# Side-chain edits to a nanobody against an actinomycete cupin

## The starting design

The target was a cupin from Actinomycetes, possibly a single domain of a larger protein.

Target sequence: MPIHSKSFEEPDERRSPEKTTVDVVKLPGASVARITFQPGWRWSECIRPVVGGESCQVRHVGTLISGEMEVVHDDGAKAHVTRGIAYVIEPGHDAWVVGDEPVVGLEFESQAAETYAKG

Starting nanobody: QVQLQESGGGLVQAGGSLKLSCTASGLTESLYRMGWFRQIARKKREFVASIYWDNGTINYLDSVKGRFIISRDDAKNTLYLQMNSLKPEDTAVYYCAAAGRRGFLGGFEFFDYWGQGTQVTVSS

This is the structural model for those sequences.
Amino acid sequence: MPIHSKSFEEPDERRSPEKTTVDVVKLPGASVARITFQPGWRWSECIRPVVGGESCQVRHVGTLISGEMEVVHDDGAKAHVTRGIAYVIEPGHDAWVVGDEPVVGLEFESQAAETYAKG
Amino acid sequence: QVQLQESGGGLVQAGGSLKLSCTASGLTESLYRMGWFRQIARKKREFVASIYWDNGTINYLDSVKGRFIISRDDAKNTLYLQMNSLKPEDTAVYYCAAAGRRGFLGGFEFFDYWGQGTQVTVSS
Repeated sequence: MPIHSKSFEEPDERRSPEKTTVDVVKLPGASVARITFQPGWRWSECIRPVVGGESCQVRHVGTLISGEMEVVHDDGAKAHVTRGIAYVIEPGHDAWVVGDEPVVGLEFESQAAETYAKG
Repeated sequence: QVQLQESGGGLVQAGGSLKLSCTASGLTESLYRMGWFRQIARKKREFVASIYWDNGTINYLDSVKGRFIISRDDAKNTLYLQMNSLKPEDTAVYYCAAAGRRGFLGGFEFFDYWGQGTQVTVSS
């Protein structure tokens, strides 16, 4: 079957820390997450209590569907991310929702790089 | 199914020490990370300490650095938390947590397994 699809309404994983919903869909060779952050969301307040660490150490690749978010790296670099912006956020950051609209985004994990490296 | 069992909680006077233990059983996958969290009454659960199983990297909540020591016994799949110089504000239910996969969860490293908690009470 060369085409695989799955709705975020029936996710393989769902986690709902404070002001957060993460819906993960697992497909052959890829995972996609829909993230939803409510107004007032901040990683250090809403996520840190359940994942730990001083700042987020995960590398993110994604894009926003709606809402606005500020990102600050441990070294002081900042970015404002809005609808239609694709991003890579390197480890060592905090982030928060700007304004009164929820942030909805998609984040991606692909195995294509592993395949090319093998051969 | 991985199950986590905490022990070692109790009542202790301020300035005292306790050692918490957490034994993992029912392992169907390798654990890659374990940690301790606590819930102070009427507050959100907060991170206390964690250790990565493969390389031994340790992280602490700032307010416990120098007082709490996380350690492990690989042969027993047991995680420890030595709590020294305890203060009344350390009073909480302490939870053991473990992650069995280094995987993508939407940019988050959630813990997959949680214990039922053990009460630590520090009297003044």

The structures and outcomes described here are all model predictions, and none has been checked by experiment. Residues are numbered sequentially along each chain, not by an antibody scheme, and belong to the nanobody unless assigned to the target.

The nanobody sat mainly on its CDR3 loop. L105 lay against target E13 and V24, F110 covered target R15, P17 and V51, and D112 formed a salt bridge with target R15. Framework residues F37 and F47 rested on the target's V50–G52 stretch, where R33 of CDR1 hydrogen-bonded to the V51 backbone. Target E54 paired with K65 but also lay near the like-charged D62.

## G107L and F108R

With G107L and F108R in CDR3, the mutant was a far better predicted binder than the start and became the running best. The glycine had only grazed the target, whereas in a shifted pose leucine lay against target E13, R15 and V22. Position 108 gave up its contacts with target V22, F37 and I47, and the arginine found no steady partner in this model. Leucine plausibly supplied useful nonpolar surface, although neither edit was tested alone.

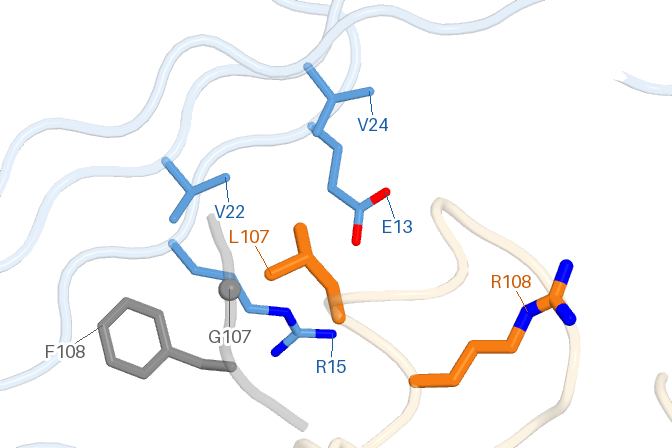
G107L and F108R near target E13, R15, V22 and V24, with the old binder laid onto the new pose, old side chains in gray, new ones in orange and target residues in blue. These views use one predicted model apiece and draw its polar contacts as dashes; the text goes by what most predictions agree on, which may be fewer bonds.

## N59F

The CDR2 edit N59F gave a better predicted binder and was carried forward. Asparagine had touched only target G53, but phenylalanine extended across G53, E54 and Q57 of that loop, and Y52 also reached target Q57. A flat ring probably suits the backbone left exposed by a glycine.

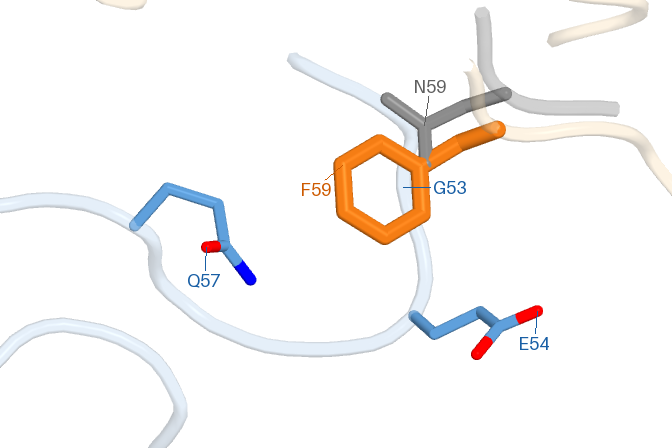
N59F beside target G53, E54 and Q57.

## N55D

N55D, also in CDR2, was expected to make a weaker binder than the running best. Neither residue held a steady contact with the target. L105 moved from target V58 to target E109, but the contacts offered no clear explanation.

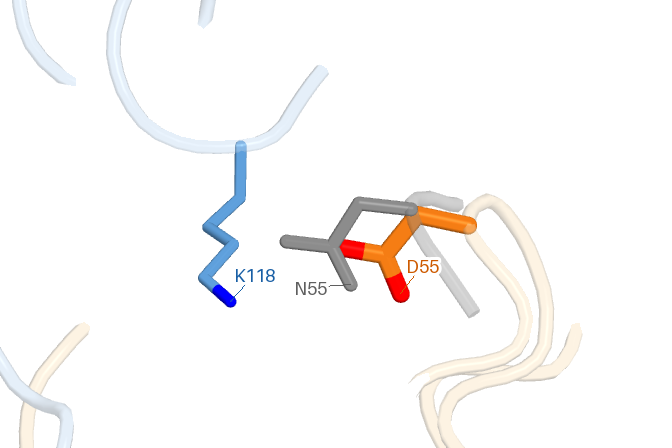
N55D with target K118.

## G106S and F111Y

Combining G106S and F111Y in CDR3 produced a poorer predicted binder. Serine, like the glycine, only skimmed the surface near target V58, and tyrosine kept the phenylalanine's contact with target V51. Both edits added a hydroxyl without gaining a hydrogen bond to the target, which may have been the cost.

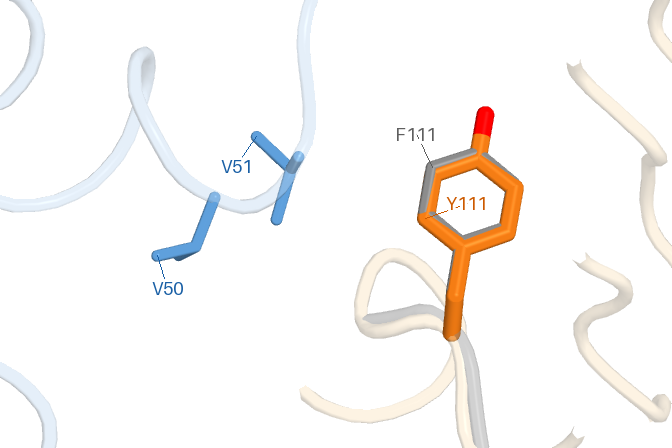
F111Y beside target V50 and V51.

## Y52P and L105H

The mutant carrying Y52P in CDR2 and L105H in CDR3 was a far poorer predicted binder. Histidine added a hydrogen bond to target E109 but lost the leucine's contact with target V58. Proline made no steady contact, and both it and F59 were out of touch with target Q57. Disruption of CDR2 may have contributed, but the edits could not be separated.

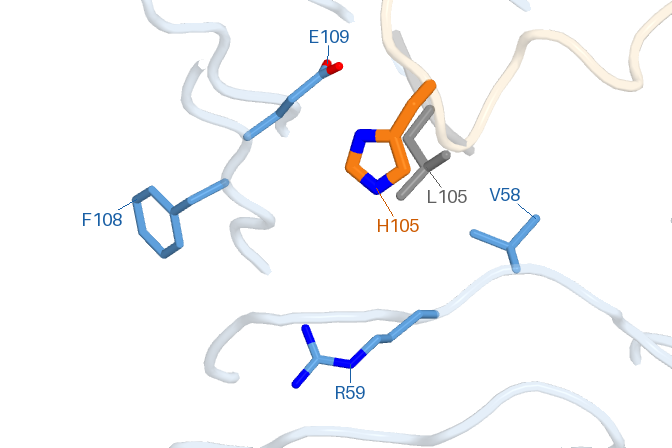
L105H among target V58, R59, F108 and E109.

## F59Y and R108K

F59Y with R108K was expected to be a much weaker binder. Tyrosine kept target G53 but lost target E54 and Q57. In the running best, R108 had come to form salt bridges with target E109 and E114, which lysine did not reproduce, perhaps because it lacks arginine's reach and broad charged end. Either loss could have mattered.

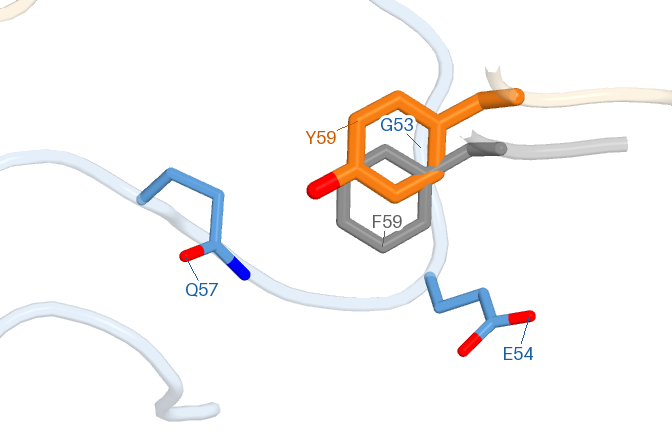
F59Y beside target G53, E54 and Q57.

## F110E

A far poorer predicted binder resulted from F110E in CDR3. The phenylalanine had nestled among target R15, P17, I47, V50 and V51, a largely nonpolar patch. With glutamate the nanobody took a different pose, leaving the new charge near target E13. The ring appeared to be an anchor that an acid could not replace.

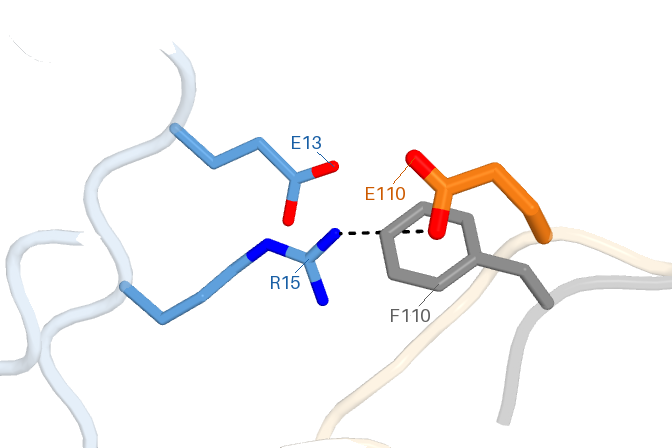
F110E near target E13 and R15, with the old binder laid onto the new pose.

## R102P

R102P in CDR3 likewise gave a much poorer predicted binder. The arginine had scarcely met target E114, and proline had no steady contact. However, F104 lost its backbone hydrogen bond to target E13, and L105 left target V58. Proline restricts the backbone, so it probably disturbed the loop that presented these neighbours.

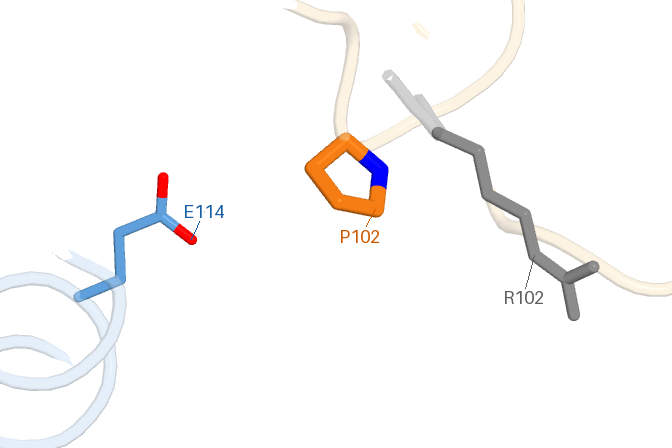
R102P with target E114.

## R101D and E109M

Together, the CDR3 edits R101D and E109M were expected to yield a far weaker binder. R101 had been peripheral in the running best, and aspartate made no steady contact. Methionine retained the glutamate's contacts with target V51 and V58 and added target I47. Yet F104 lost its hydrogen bond to target E13 and R108 its bridge to target E109, suggesting that the extra packing came with a less favourable loop arrangement.

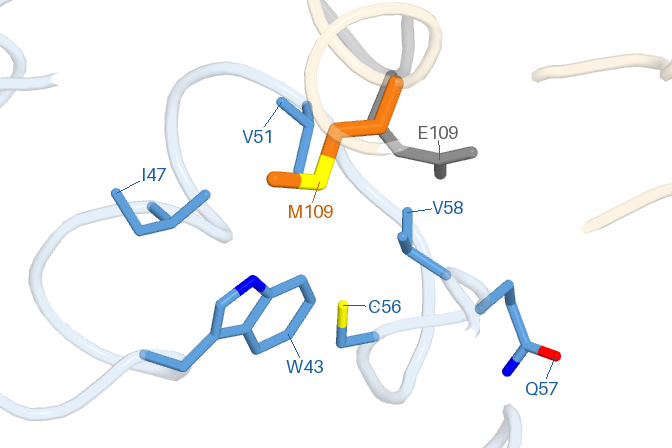
E109M among target W43, I47, V51, C56, Q57 and V58.

## F59N and E109G

Reverting position 59 with F59N while adding E109G made a far poorer predicted binder. Asparagine again reached only target G53, surrendering the contacts gained earlier. Glycine had no side chain to span target V51 and V58, so the mutant lost packing in both CDR2 and CDR3.

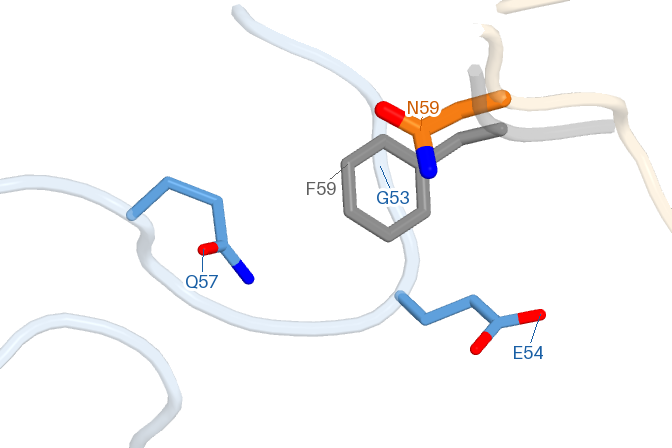
F59N beside target G53, E54 and Q57.

## D112S

The D112S mutant, altered in CDR3, was expected to be a much weaker binder. Serine still hydrogen-bonded to target R15, but the salt bridge was gone, and Y52 and F59 both lost target Q57. A neutral hydrogen bond was apparently no substitute for the charge pair.

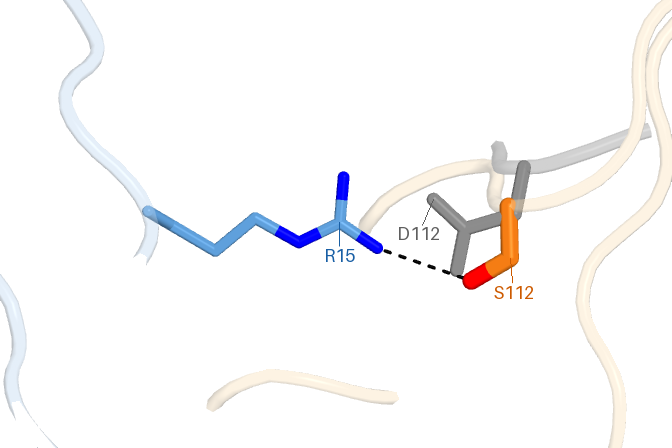
D112S beside target R15.

## G103D and F111I

G103D and F111I, both in CDR3, gave a far poorer predicted binder. Aspartate remained marginal to the interface, as glycine had been. Isoleucine traded the ring's contact with target V51 for a backbone hydrogen bond to target R15. New salt bridges, from K44 to target E18 and R102 to target E13, evidently did not compensate for the changes, which included loss of the F104 hydrogen bond.

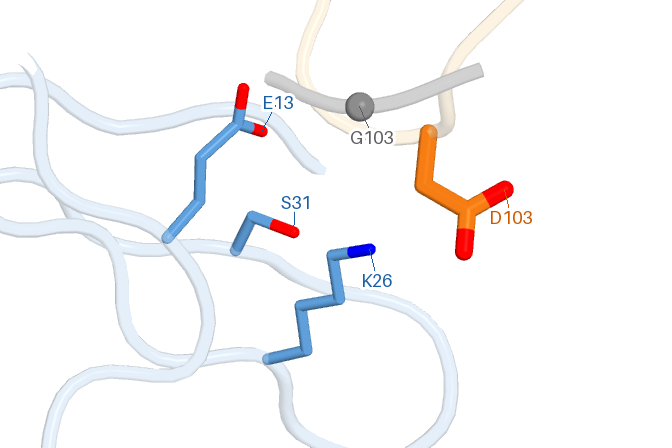
G103D near target E13, K26 and S31.

## R33M

With R33M in CDR1, the nanobody was expected to be a far weaker binder. Arginine had hydrogen-bonded to the backbone of target V51, which a methionine side chain cannot do. The mutant could not be placed reliably on the target, so the arginine may have helped fix the orientation.

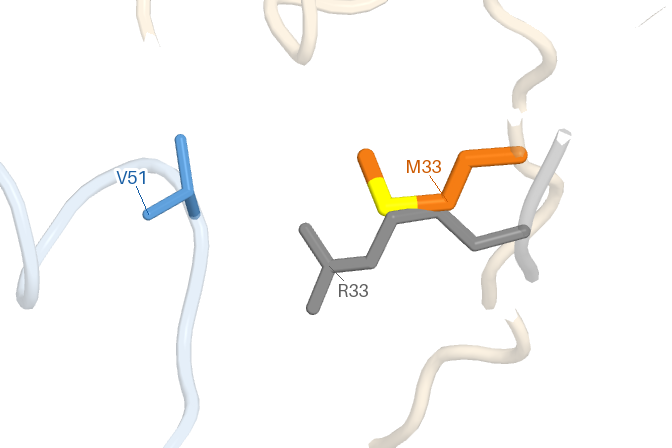
R33M with target V51.

## L105Y

L105Y in CDR3 was a better predicted binder and became the running best. Tyrosine preserved the leucine's contact with target V58 and its backbone hydrogen bond to target E109. It also lay against target H60 and E109, and hydrogen-bonded to target E107 and the target V61 backbone. A long aromatic side chain with a polar tip seemed to match this mixed surface.

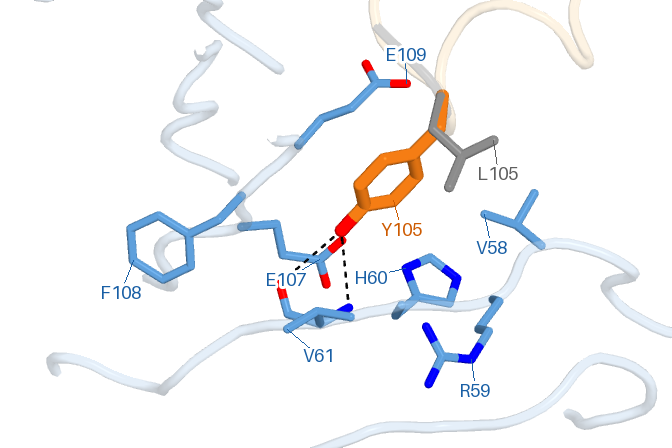
L105Y among target V58, R59, H60, V61, E107, F108 and E109.

## Y52E and L107E

Introducing Y52E and L107E left a far poorer predicted binder than the new running best. Tyrosine had rested against target Q57, and leucine against target E13, R15 and V22. No reliable pose emerged for the mutant. Replacing packing residues with charges, one potentially beside target E13, was a plausible cause.

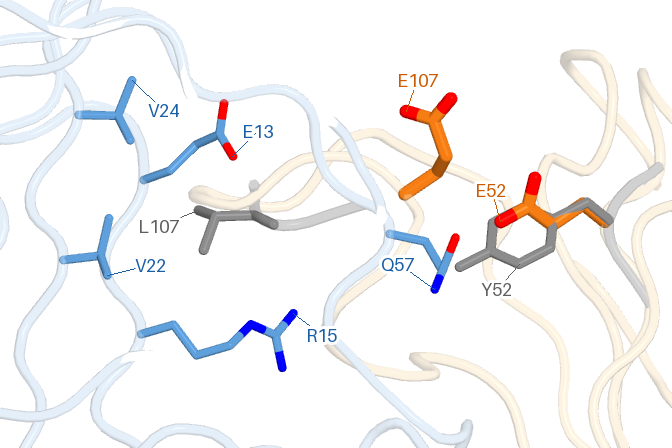
Y52E and L107E near target E13, R15, V22, V24 and Q57, with the mutant laid onto the earlier design's pose.

## E109G

On its own, E109G was expected to make a much weaker binder. Glycine lost target V58 and only brushed target V51, while the hydrogen bonds from F104 to target E13 and Y105 to target E107 disappeared. The glutamate probably served as packing and as support for the loop.

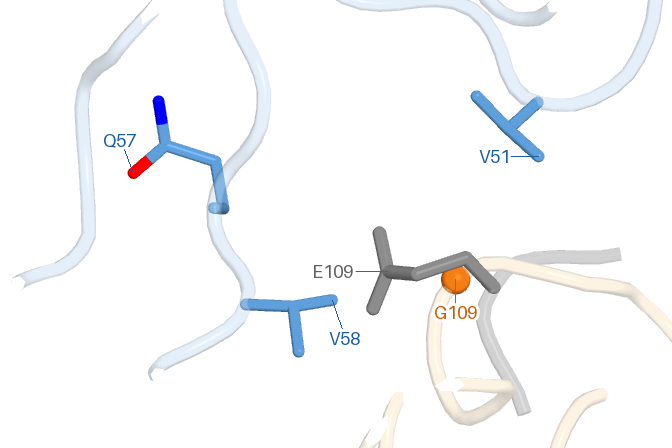
E109G near target V51, Q57 and V58.

## F59I

The F59I mutant was a far poorer predicted binder. Isoleucine reached target G53 but not target E54 or Q57, and K65 lost its bridge to target E54. Since asparagine and tyrosine had also fallen short of that coverage, phenylalanine's particular shape seemed to matter more than hydrophobicity or aromaticity alone.

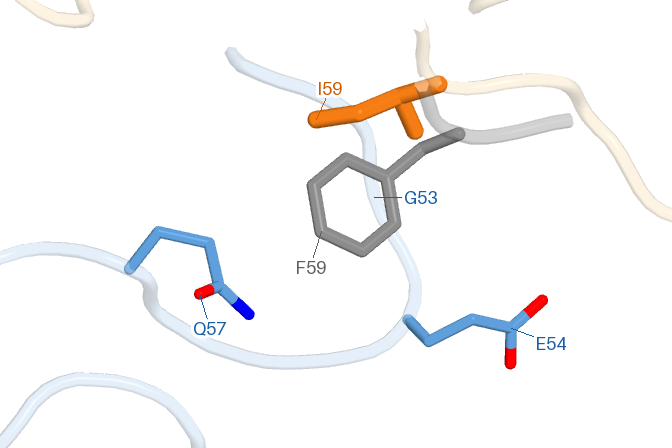
F59I beside target G53, E54 and Q57.

## F104Y and E109Q

F104Y with E109Q, both in CDR3, was expected to be a weaker binder. Tyrosine kept the backbone hydrogen bond to target E13 and much of the phenylalanine's packing, but lost target E107 and F108. Glutamine preserved contact with target V51 and V58. The added hydroxyl may have fitted poorly, though an effect of the removed charge could not be excluded.

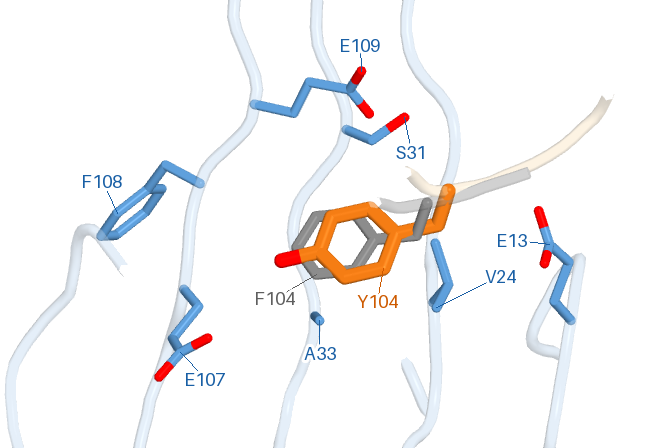
F104Y among target E13, V24, S31, A33, E107, F108 and E109.

## The resulting design

The best design overall carried N59F, L105Y, G107L and F108R. It was a far better predicted binder than the start, and its interface was modelled with confidence.

Final nanobody: QVQLQESGGGLVQAGGSLKLSCTASGLTESLYRMGWFRQIARKKREFVASIYWDNGTIFYLDSVKGRFIISRDDAKNTLYLQMNSLKPEDTAVYYCAAAGRRGFYGLREFFDYWGQGTQVTVSS

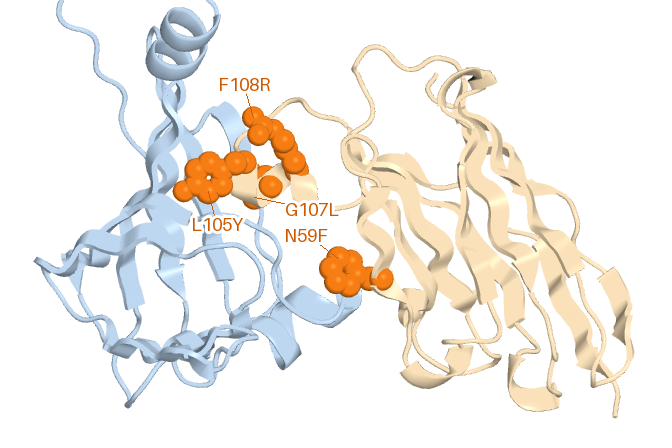
The whole final complex, with the target in pale blue, the nanobody in pale orange and side chains that differ from the start as orange spheres.

## What the target wants from a binder

The predictions favoured a CDR3 that spread large side chains over the target's strands and helical patch. These were phenylalanine at 104 against target V24, S31 and A33, leucine at 107 beside target V22, and phenylalanines at 110 and 111 around target V51. Position 105 was best served by tyrosine, which combined packing with hydrogen bonds, and position 109 by a side chain spanning target V51 and V58, with no mutant improving on glutamate. In CDR2, F59 and Y52 covered the target's G53–Q57 loop.

The favoured polar contacts were R33 to the target V51 backbone, D112 to target R15 and, less certainly, R108 to target E109. The predictions argued against an acid at 110, proline at 102, glycine at 109, isoleucine at 59, and removal of the charge at 33 or 112. Acids at 52 and 107, and extra hydroxyls at 59, 104, 106 and 111, were also disfavoured, though only in paired edits. New contacts did not by themselves make a better predicted binder when established ones were lost.